Fitting a minibinder to an amidohydrolase-related protein

A phenylalanine in a loop is the landmark of this site, offering its flat, oily ring to the strands of a 93-residue minibinder. It belongs to the target, an amidohydrolase-related domain-containing protein from the Terrabacteria group. None of these binders has been made or tested, and all structures and binding effects are predictions.

Target sequence: MIVDCEIYYHGPNEPVGGRVFEVEQLDALCREAGIDKAVLMPAPTFSPRNRLVAEALASAERVRARFVGCALVNPHFGDAAVGELERAVKEWGFRAAKLMPTLHAVNLVGQVAHAAMRKARELGIPVTIHSAGSPAHPLEIGVLAEAFPDVPVIMDHMGYRNHVGAAIAAAKGAPNLYLMTTAVMEPHCIQDAVREIGAHRVVFGSNGPAVRPSTQILVIKQAELAPADERKVLGENAARLLRL

Starting binder: NRAEKVINKVLKKHGLDYEIVSLDQESSVIYLEDDEEASIKVYRATARKGDEELKVFIQELSYGERTIEVIQILPEDDIEDGISEVVDIDDFE

This is the structural model for those sequences.
């Protein structure tokens, strides 16, 4: 079972690289790559567009058979953000939340994200967090993960380019922290993560449609993991985290 | 006060006869994007008309000489039913 933890939906009117990707086109990318399930997120904006994903999931059983929703959360919106996360999970069947510390100017060491994290804990869902340099530095994500040890935290991008070492270090310090392969283009970074924190804490994500999901699968295969470890990274860990 | 001007302009554009009663900077971050300094500031404001209140949030993105404002107005604490706009500050100058 292959699970892609990160595919973005931009809606019917917003192109990516000159092309509009509706849910049928996103499903076709998954079929091409041999992906059984994928997490569908709204393209990130200041004002989250979670209803766009909810409407896509509601459109056909074929879409719900492939995709599960992830709610983008802007914690600055306070009770409105927490309420929308609850609605997304309880009414729309979403199974994850996403934080964007850089886009939303969220200080992960401070308190502003804590209400969203408490809601995620209550709802029993993982939280994916974009990583790069500060304010989305892997060590800052680690601080938030340590504050909420009962919430699985998925570090998107594994520190993006220059911070892979910090991503691994953060995950060693926080057992609930997972590393996602989105935008990792160097197979040895995946090898290093598996060696240092175990395959059970590494998950596959593609960043589709901007990155073709099949391309990211090839990067993982080039890491030449043991077959059991590759199965964990490609899908088994995500299936457990997302209750698939 | 740039955030205040943006809020008033967007309120007027949408026929919302509310007055700003508070405006606070929620956060400010500075980071490097491809070796260029960029900043993101988030403001929160309350606007009032009689007993009615609007919560207003502004993301201010700056890099180089460009500044862009993204505004969200939440009349009923519902993000999806609010007003969302992108404002180019050059339209005020």
């Amino acid at each position: 079972m292959i699970v892609d933890c990160e595919i973005y939906y931009h809606g019917p009117n917003e192109p990516v690289g000159g092309r509009v990707f509706e849910v049928e086109q996103l499903d076709a990318l998954c079929r091409e790559a041999g992906i059984d399930k994928a997490v569908l997120m709204p393209a990130p904006t200041f004002s989250p567009r979670n209803r766009l994903v909810a409407e896509a999931l509601a459109s056909a059983e074929r879409v719900r058979a492939r995709f599960v929703g992830c709610a983008l959360v802007n914690p600055h919106f306070g009770d409105a953000a927490v309420g929308e996360l609850e609605r997304a999970v309880k009414e729309w069947g979403f199974r994850a939340a996403k934080l964007m510390p850089t886009l939303h100017a969220v200080n992960l060491v401070g308190q502003v994200a804590h209400a969203a994290m408490r809601k995620a804990r209550e709802l029993g869902i993982p939280v994916t967090i974009h990583s790069a340099g500060s304010p989305a530095h892997p060590l800052e994500i680690g601080v938030l993960a340590e504050a909420f040890p009962d919430v699985p935290v998925i570090m998107d991008h594994m520190g993006y380019r220059n911070h892979v070492g910090a991503a691994i270090a953060a995950a060693k310090g926080a057992p609930n922290l997972y590393l996602m392969t989105t935008a990792v283009m160097e197979p040895h970074c995946i090898q290093d993560a598996v060696r240092e924190i175990g395959a059970h804490r590494v998950v596959f994500g593609s960043n589709g449609p901007a990155v073709r999901p099949s391309t990211q699968i090839l990067v993982i295969k080039q890491a030449e993991l043991a077959p059991a470890d590759e199965r964990k990274v490609l899908g088994e860990n995500a299936a457990r985290l997302l209750r698939l | 006060n740039r955030a205040e001007k943006v809020i008033n302009k967007v309120l007027k554009k949408h026929g919302l006869d509310y007055e700003i009663v508070s405006l606070d900077q929620e956060s400010s971050v500075i980071y490097l994007e491809d070796d260029e300094e960029a900043s993101i500031k988030v403001y929160r404001a309350t606007a009032r008309k009689g007993d009615e209140e609007l919560k207003v949030f502004i993301q201010e993105l700056s890099y180089g000489e460009r500044t862009i404002e993204v505004i969200q107005i939440l009349p009923e604490d519902d993000i999806e039913d609010g007003i969302s706009e992108v404002v180019d500050i050059d339209d005020f100058e």

At the start, the binder's sheet lies against that ring, target F46, and against target H76 and F77, while a binder loop reaches the target's charged R51, E84 and R87. Each step mutates the best binder so far, called the parent.

Q: What does Q to A at position 72 do?

A: It scores above the parent and is kept. On strand 4, glutamine hydrogen-bonds to target S47 and touches target F77. Alanine gives up S47 but touches both F46 and F77, so a small nonpolar group may fit these rings better.

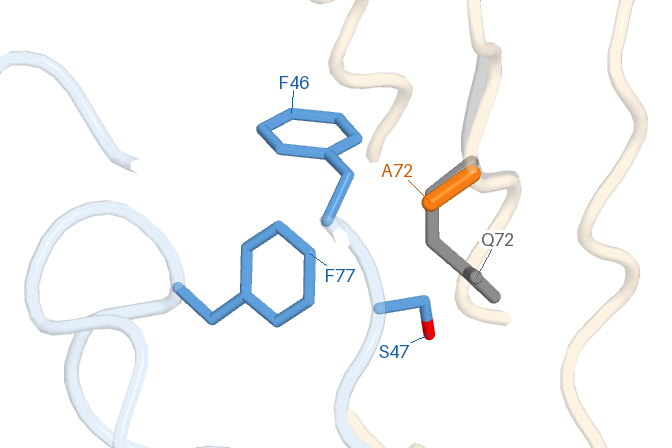
Q to A at position 72 beside target F46, S47 and F77, with the old side chain gray, the new one orange and target residues blue. Here and below, any dashes link polar atoms that lie close in one sampled model; a bond that most other predictions lack is treated as absent in the text.

Q: How about D to E at position 77?

A: Predicted binding is far weaker, so the parent stays. The loop aspartate rests on target A80. With glutamate the binder cannot be placed reliably, leaving the cause unclear.

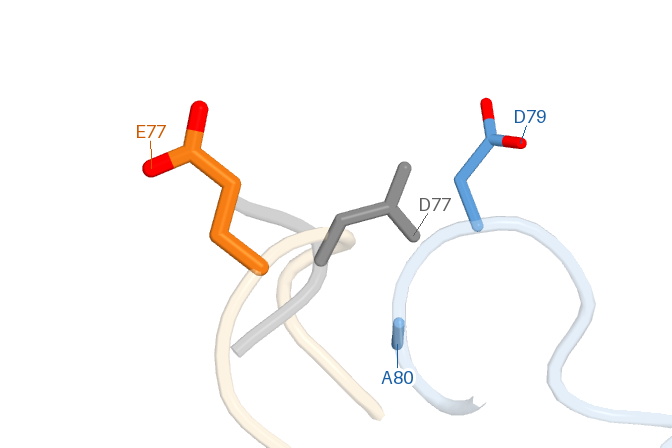
D to E at position 77, with target D79 and A80.

Q: What comes of E to L at position 26 with I to V at position 79?

A: The pair is predicted to bind more tightly and carries forward. Position 26, on strand 1, still touches target H76, and loop position 79 still meets target F77, A80 and E84. Shedding a charge or trimming bulk could help, but the unchanged contacts do not say which.

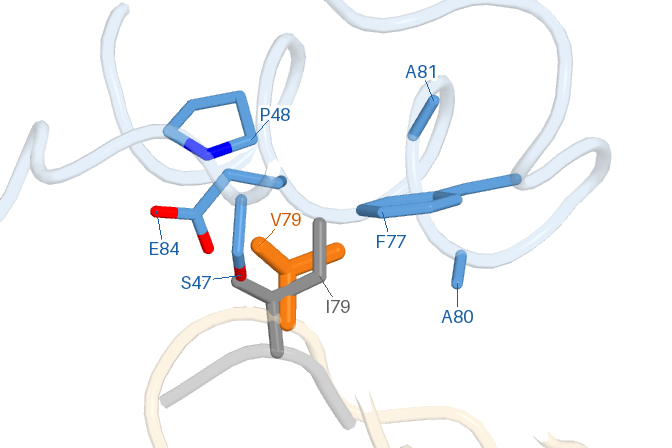
I to V at position 79, with target F77, A80 and E84.

Q: And F to M at position 57 with D to Y at position 77?

A: This scores far below the parent and is dropped. On strand 3, methionine reaches target F46, H76 and F77 as phenylalanine does, but has no ring to set against theirs. Tyrosine loses aspartate's faint touch on target A80, and binder V79 leaves A80 too. Either mutation could be responsible.

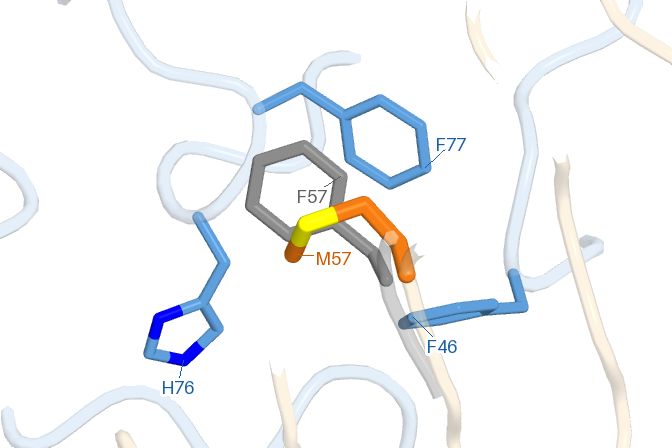
F to M at position 57, with target F46, H76 and F77.

Q: What about D to R at position 77 with E to D at position 80?

A: By the model, this is less likely to bind, and the parent stands. Position 77 still only grazes target A80. The shorter acid at 80 keeps its salt bridges to target R51 and R87 but no longer reaches target W92, one possible cost.

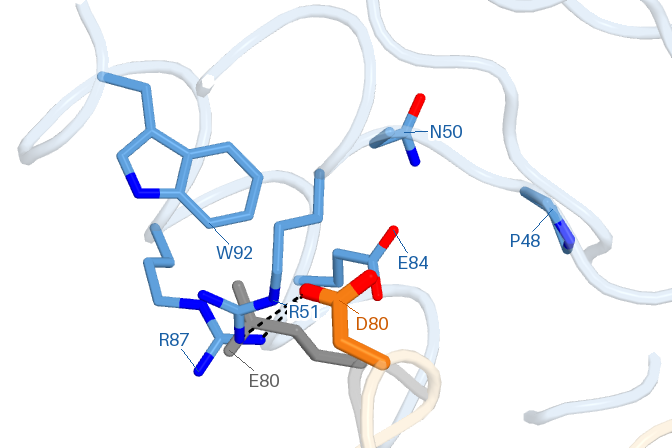
E to D at position 80, with target R51, E84, R87 and W92.

Q: How does F to A at position 57 fare with V to L at position 79?

A: Modelled binding is much weaker, and neither is kept. Alanine loses target H76, whose backbone now bonds to binder R44. Leucine trades target A80 for P48 and adds a backbone hydrogen bond to target E84, while binder D81 loses its salt bridge to target R51. The new bonds apparently cannot cover the losses.

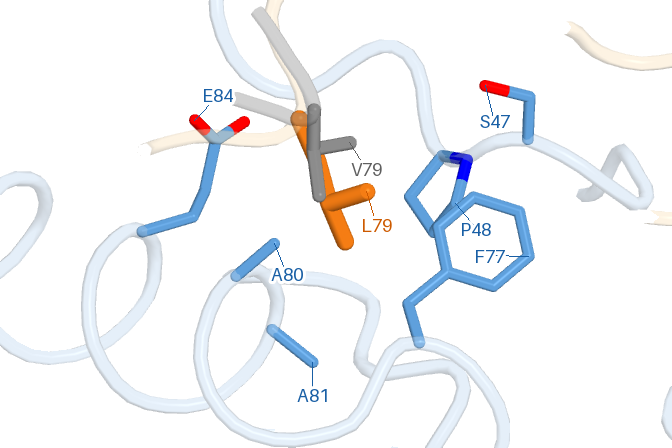
V to L at position 79, with target P48, F77, A80 and E84.

Q: What follows from I to A at position 40 with E to S at position 80?

A: The design scores above the parent and replaces it. On strand 2, alanine lets go of target L103 and only brushes A105. Serine forfeits glutamate's salt bridges but hydrogen-bonds to target E84 and the backbone of target R51. Removing an acid beside E84 plausibly eases repulsion, though the mutations are not tested separately.

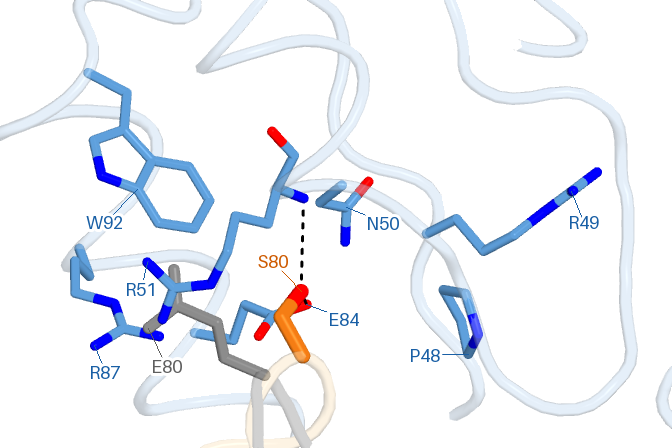
E to S at position 80, with target R51, E84, R87 and W92.

Q: What happens with Q to K at position 59?

A: It scores level with the parent, which stays. Both side chains lie against target F46 from strand 3 and hydrogen-bond to the backbone of target L103. Contacts gained and lost elsewhere seem to cancel.

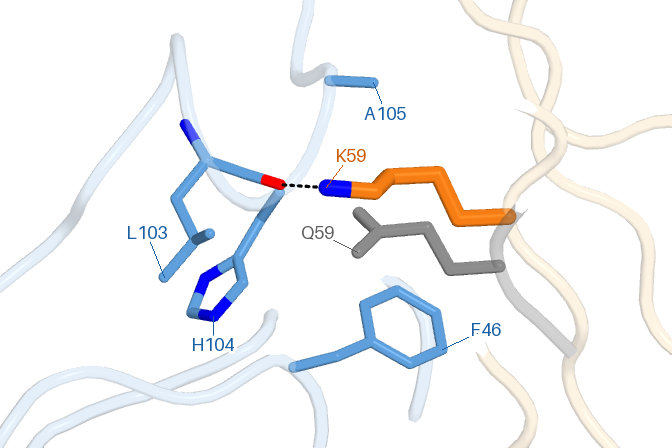
Q to K at position 59, with target F46, L103, H104 and A105.

Q: And Q to K at position 59 together with D to N at position 81?

A: This pair is predicted to bind more tightly and becomes the parent. Lysine again preserves glutamine's contacts. In the loop, asparagine replaces salt bridges to target R51 and R87 with a hydrogen bond to R51. Since lysine alone changes little, asparagine seems to make the difference, perhaps by reducing negative charge around target E84, though it may need lysine alongside.

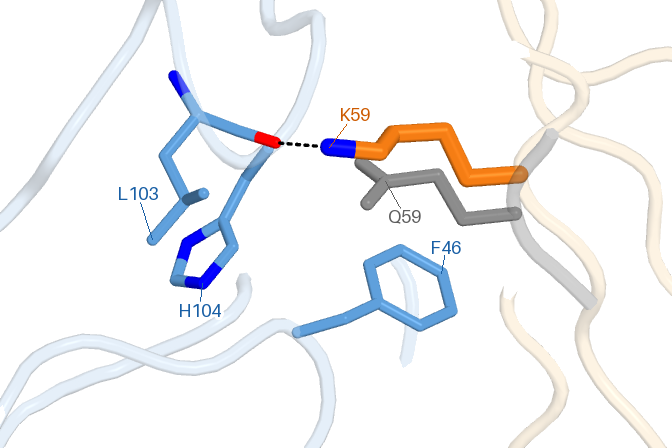
Q to K at position 59, with target F46, L103 and H104.

Q: What about V to Y at position 42 with I to W at position 58?

A: The model finds binding far less likely, so both are discarded. Valine on strand 2 nestles against target F46 and H76, while isoleucine on strand 3 skims F46. The large rings may crowd the sheet, but no dependable arrangement emerges to confirm it.

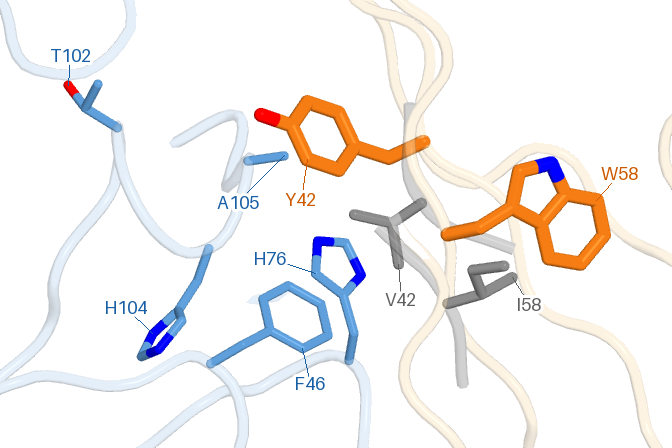
V to Y at position 42 and I to W at position 58, with target F46, H76 and A105.

Q: How does F to I at position 57 do with S to G at position 80?

A: It falls far below the parent and is set aside. Isoleucine keeps target F46 and F77 but misses H76. Glycine loses serine's links to target R51 and R87, holding target E84 only through its backbone. Both losses may matter.

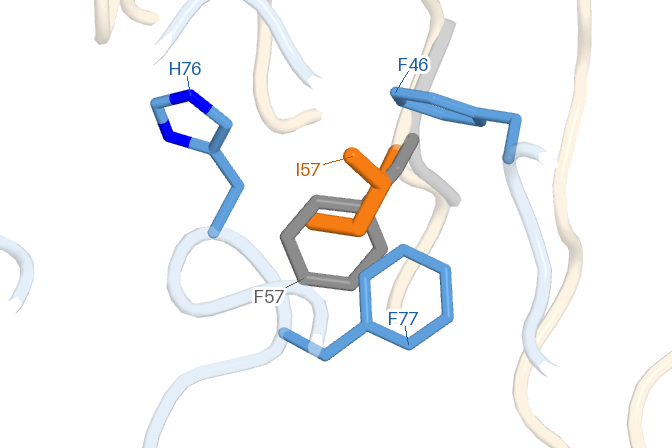
F to I at position 57, with target F46, H76 and F77.

Q: What does I to V at position 58 do?

A: Predicted binding is about the same, and the parent remains. Either residue hardly reaches target F46. Binder D78 and S80 lose their bonds to target R87, suggesting these add little.

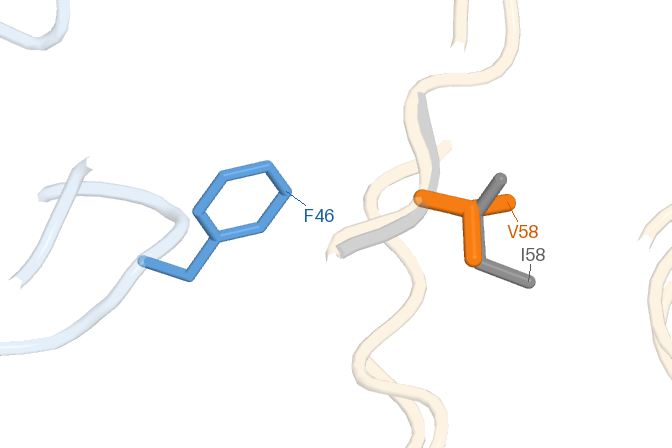
I to V at position 58, with target F46.

Q: And S to V at position 27 with V to H at position 42?

A: The pair scores far below the parent and is dropped. Serine on strand 1 hydrogen-bonds to the backbone of target A105, and valine has no hydroxyl to offer. Histidine puts polar bulk where valine meets target F46 and H76. These are only possible causes, as the complex is too uncertain to read.

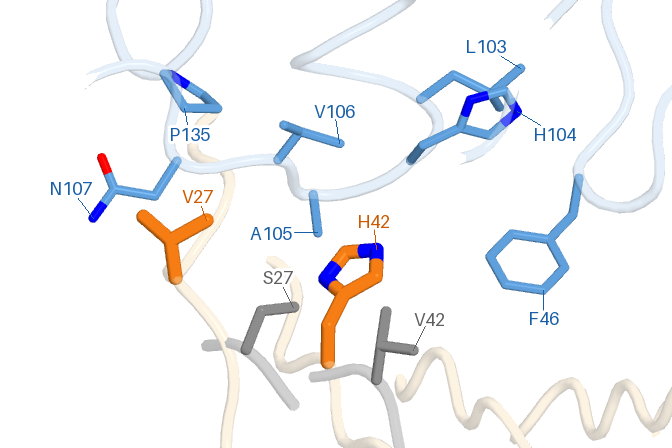
S to V at position 27 and V to H at position 42, with target F46, A105 and N107.

Q: What comes of I to Y at position 30 with F to L at position 57?

A: It is predicted to bind much more weakly, so the parent holds. Position 30, on strand 1, still grazes target S134, and leucine retains target F46, H76 and F77. The contacts do not explain the drop, though ring shape may count.

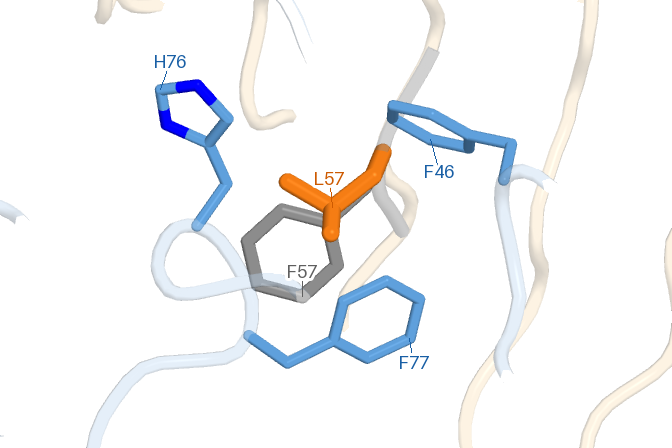
F to L at position 57, with target F46, H76 and F77.

Q: How about I to K at position 58 with L to I at position 74?

A: This scores below the parent and is not kept. Position 58 stays at the fringe of target F46, and loop position 74 stays on target F77, so the contacts offer no explanation.

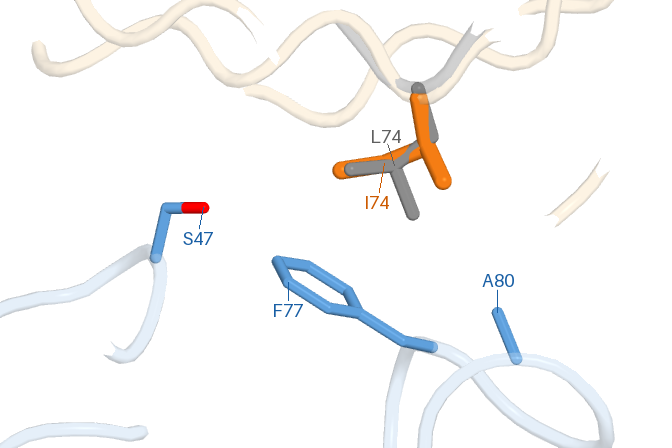
L to I at position 74, with target S47, F77 and A80.

Q: What happens with Y to L at position 31 and F to H at position 57?

A: Binding is less likely by the model, and the parent stays. On strand 1, position 31 shifts from target T102 to P135. Histidine keeps phenylalanine's partners and adds a hydrogen bond to the backbone of target H76, while binder N81 loses target R51. Retaining a ring may explain why this drop is smaller than others involving position 57.

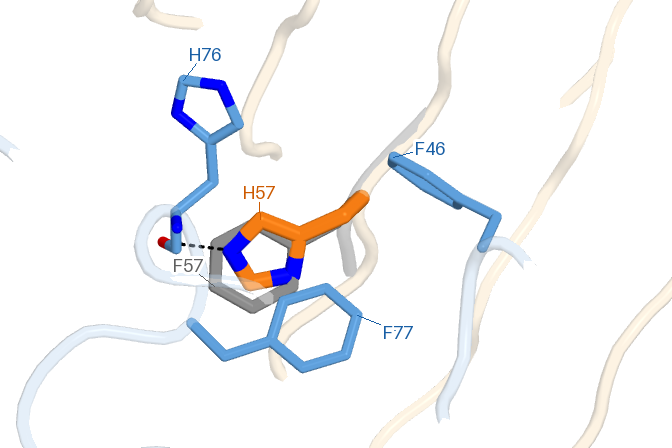
F to H at position 57, with target F46, H76 and F77.

The best design comes from the ninth step and carries the new residues L26, A40, K59, A72, V79, S80 and N81. It scores far above the start, with a confidently predicted interface.

Final binder: NRAEKVINKVLKKHGLDYEIVSLDQLSSVIYLEDDEEASAKVYRATARKGDEELKVFIKELSYGERTIEVIAILPEDDVSNGISEVVDIDDFE

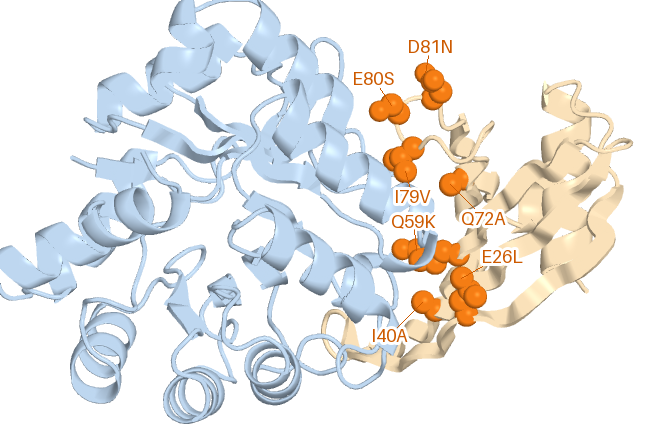
The final complex, with the target pale blue, the binder pale orange and side chains that differ from the start as orange spheres.

Against target F46, H76 and F77, the predictions favor a nonpolar binder face: F57 flanked by compact V42, V70 and A72, with L26 and L74 alongside. Every design that replaces F57 or enlarges V42 scores lower, though each carries a second mutation. Binder S27 and K59 supply hydrogen bonds to the target backbone at A105 and L103.

Near target R51, E84 and R87, the predictions favor neutral hydrogen-bonding side chains, binder S80 and N81, beside a small hydrophobic V79. They give no support to replacing binder D77, and they suggest avoiding a cluster of acids near target E84, even when those acids form salt bridges.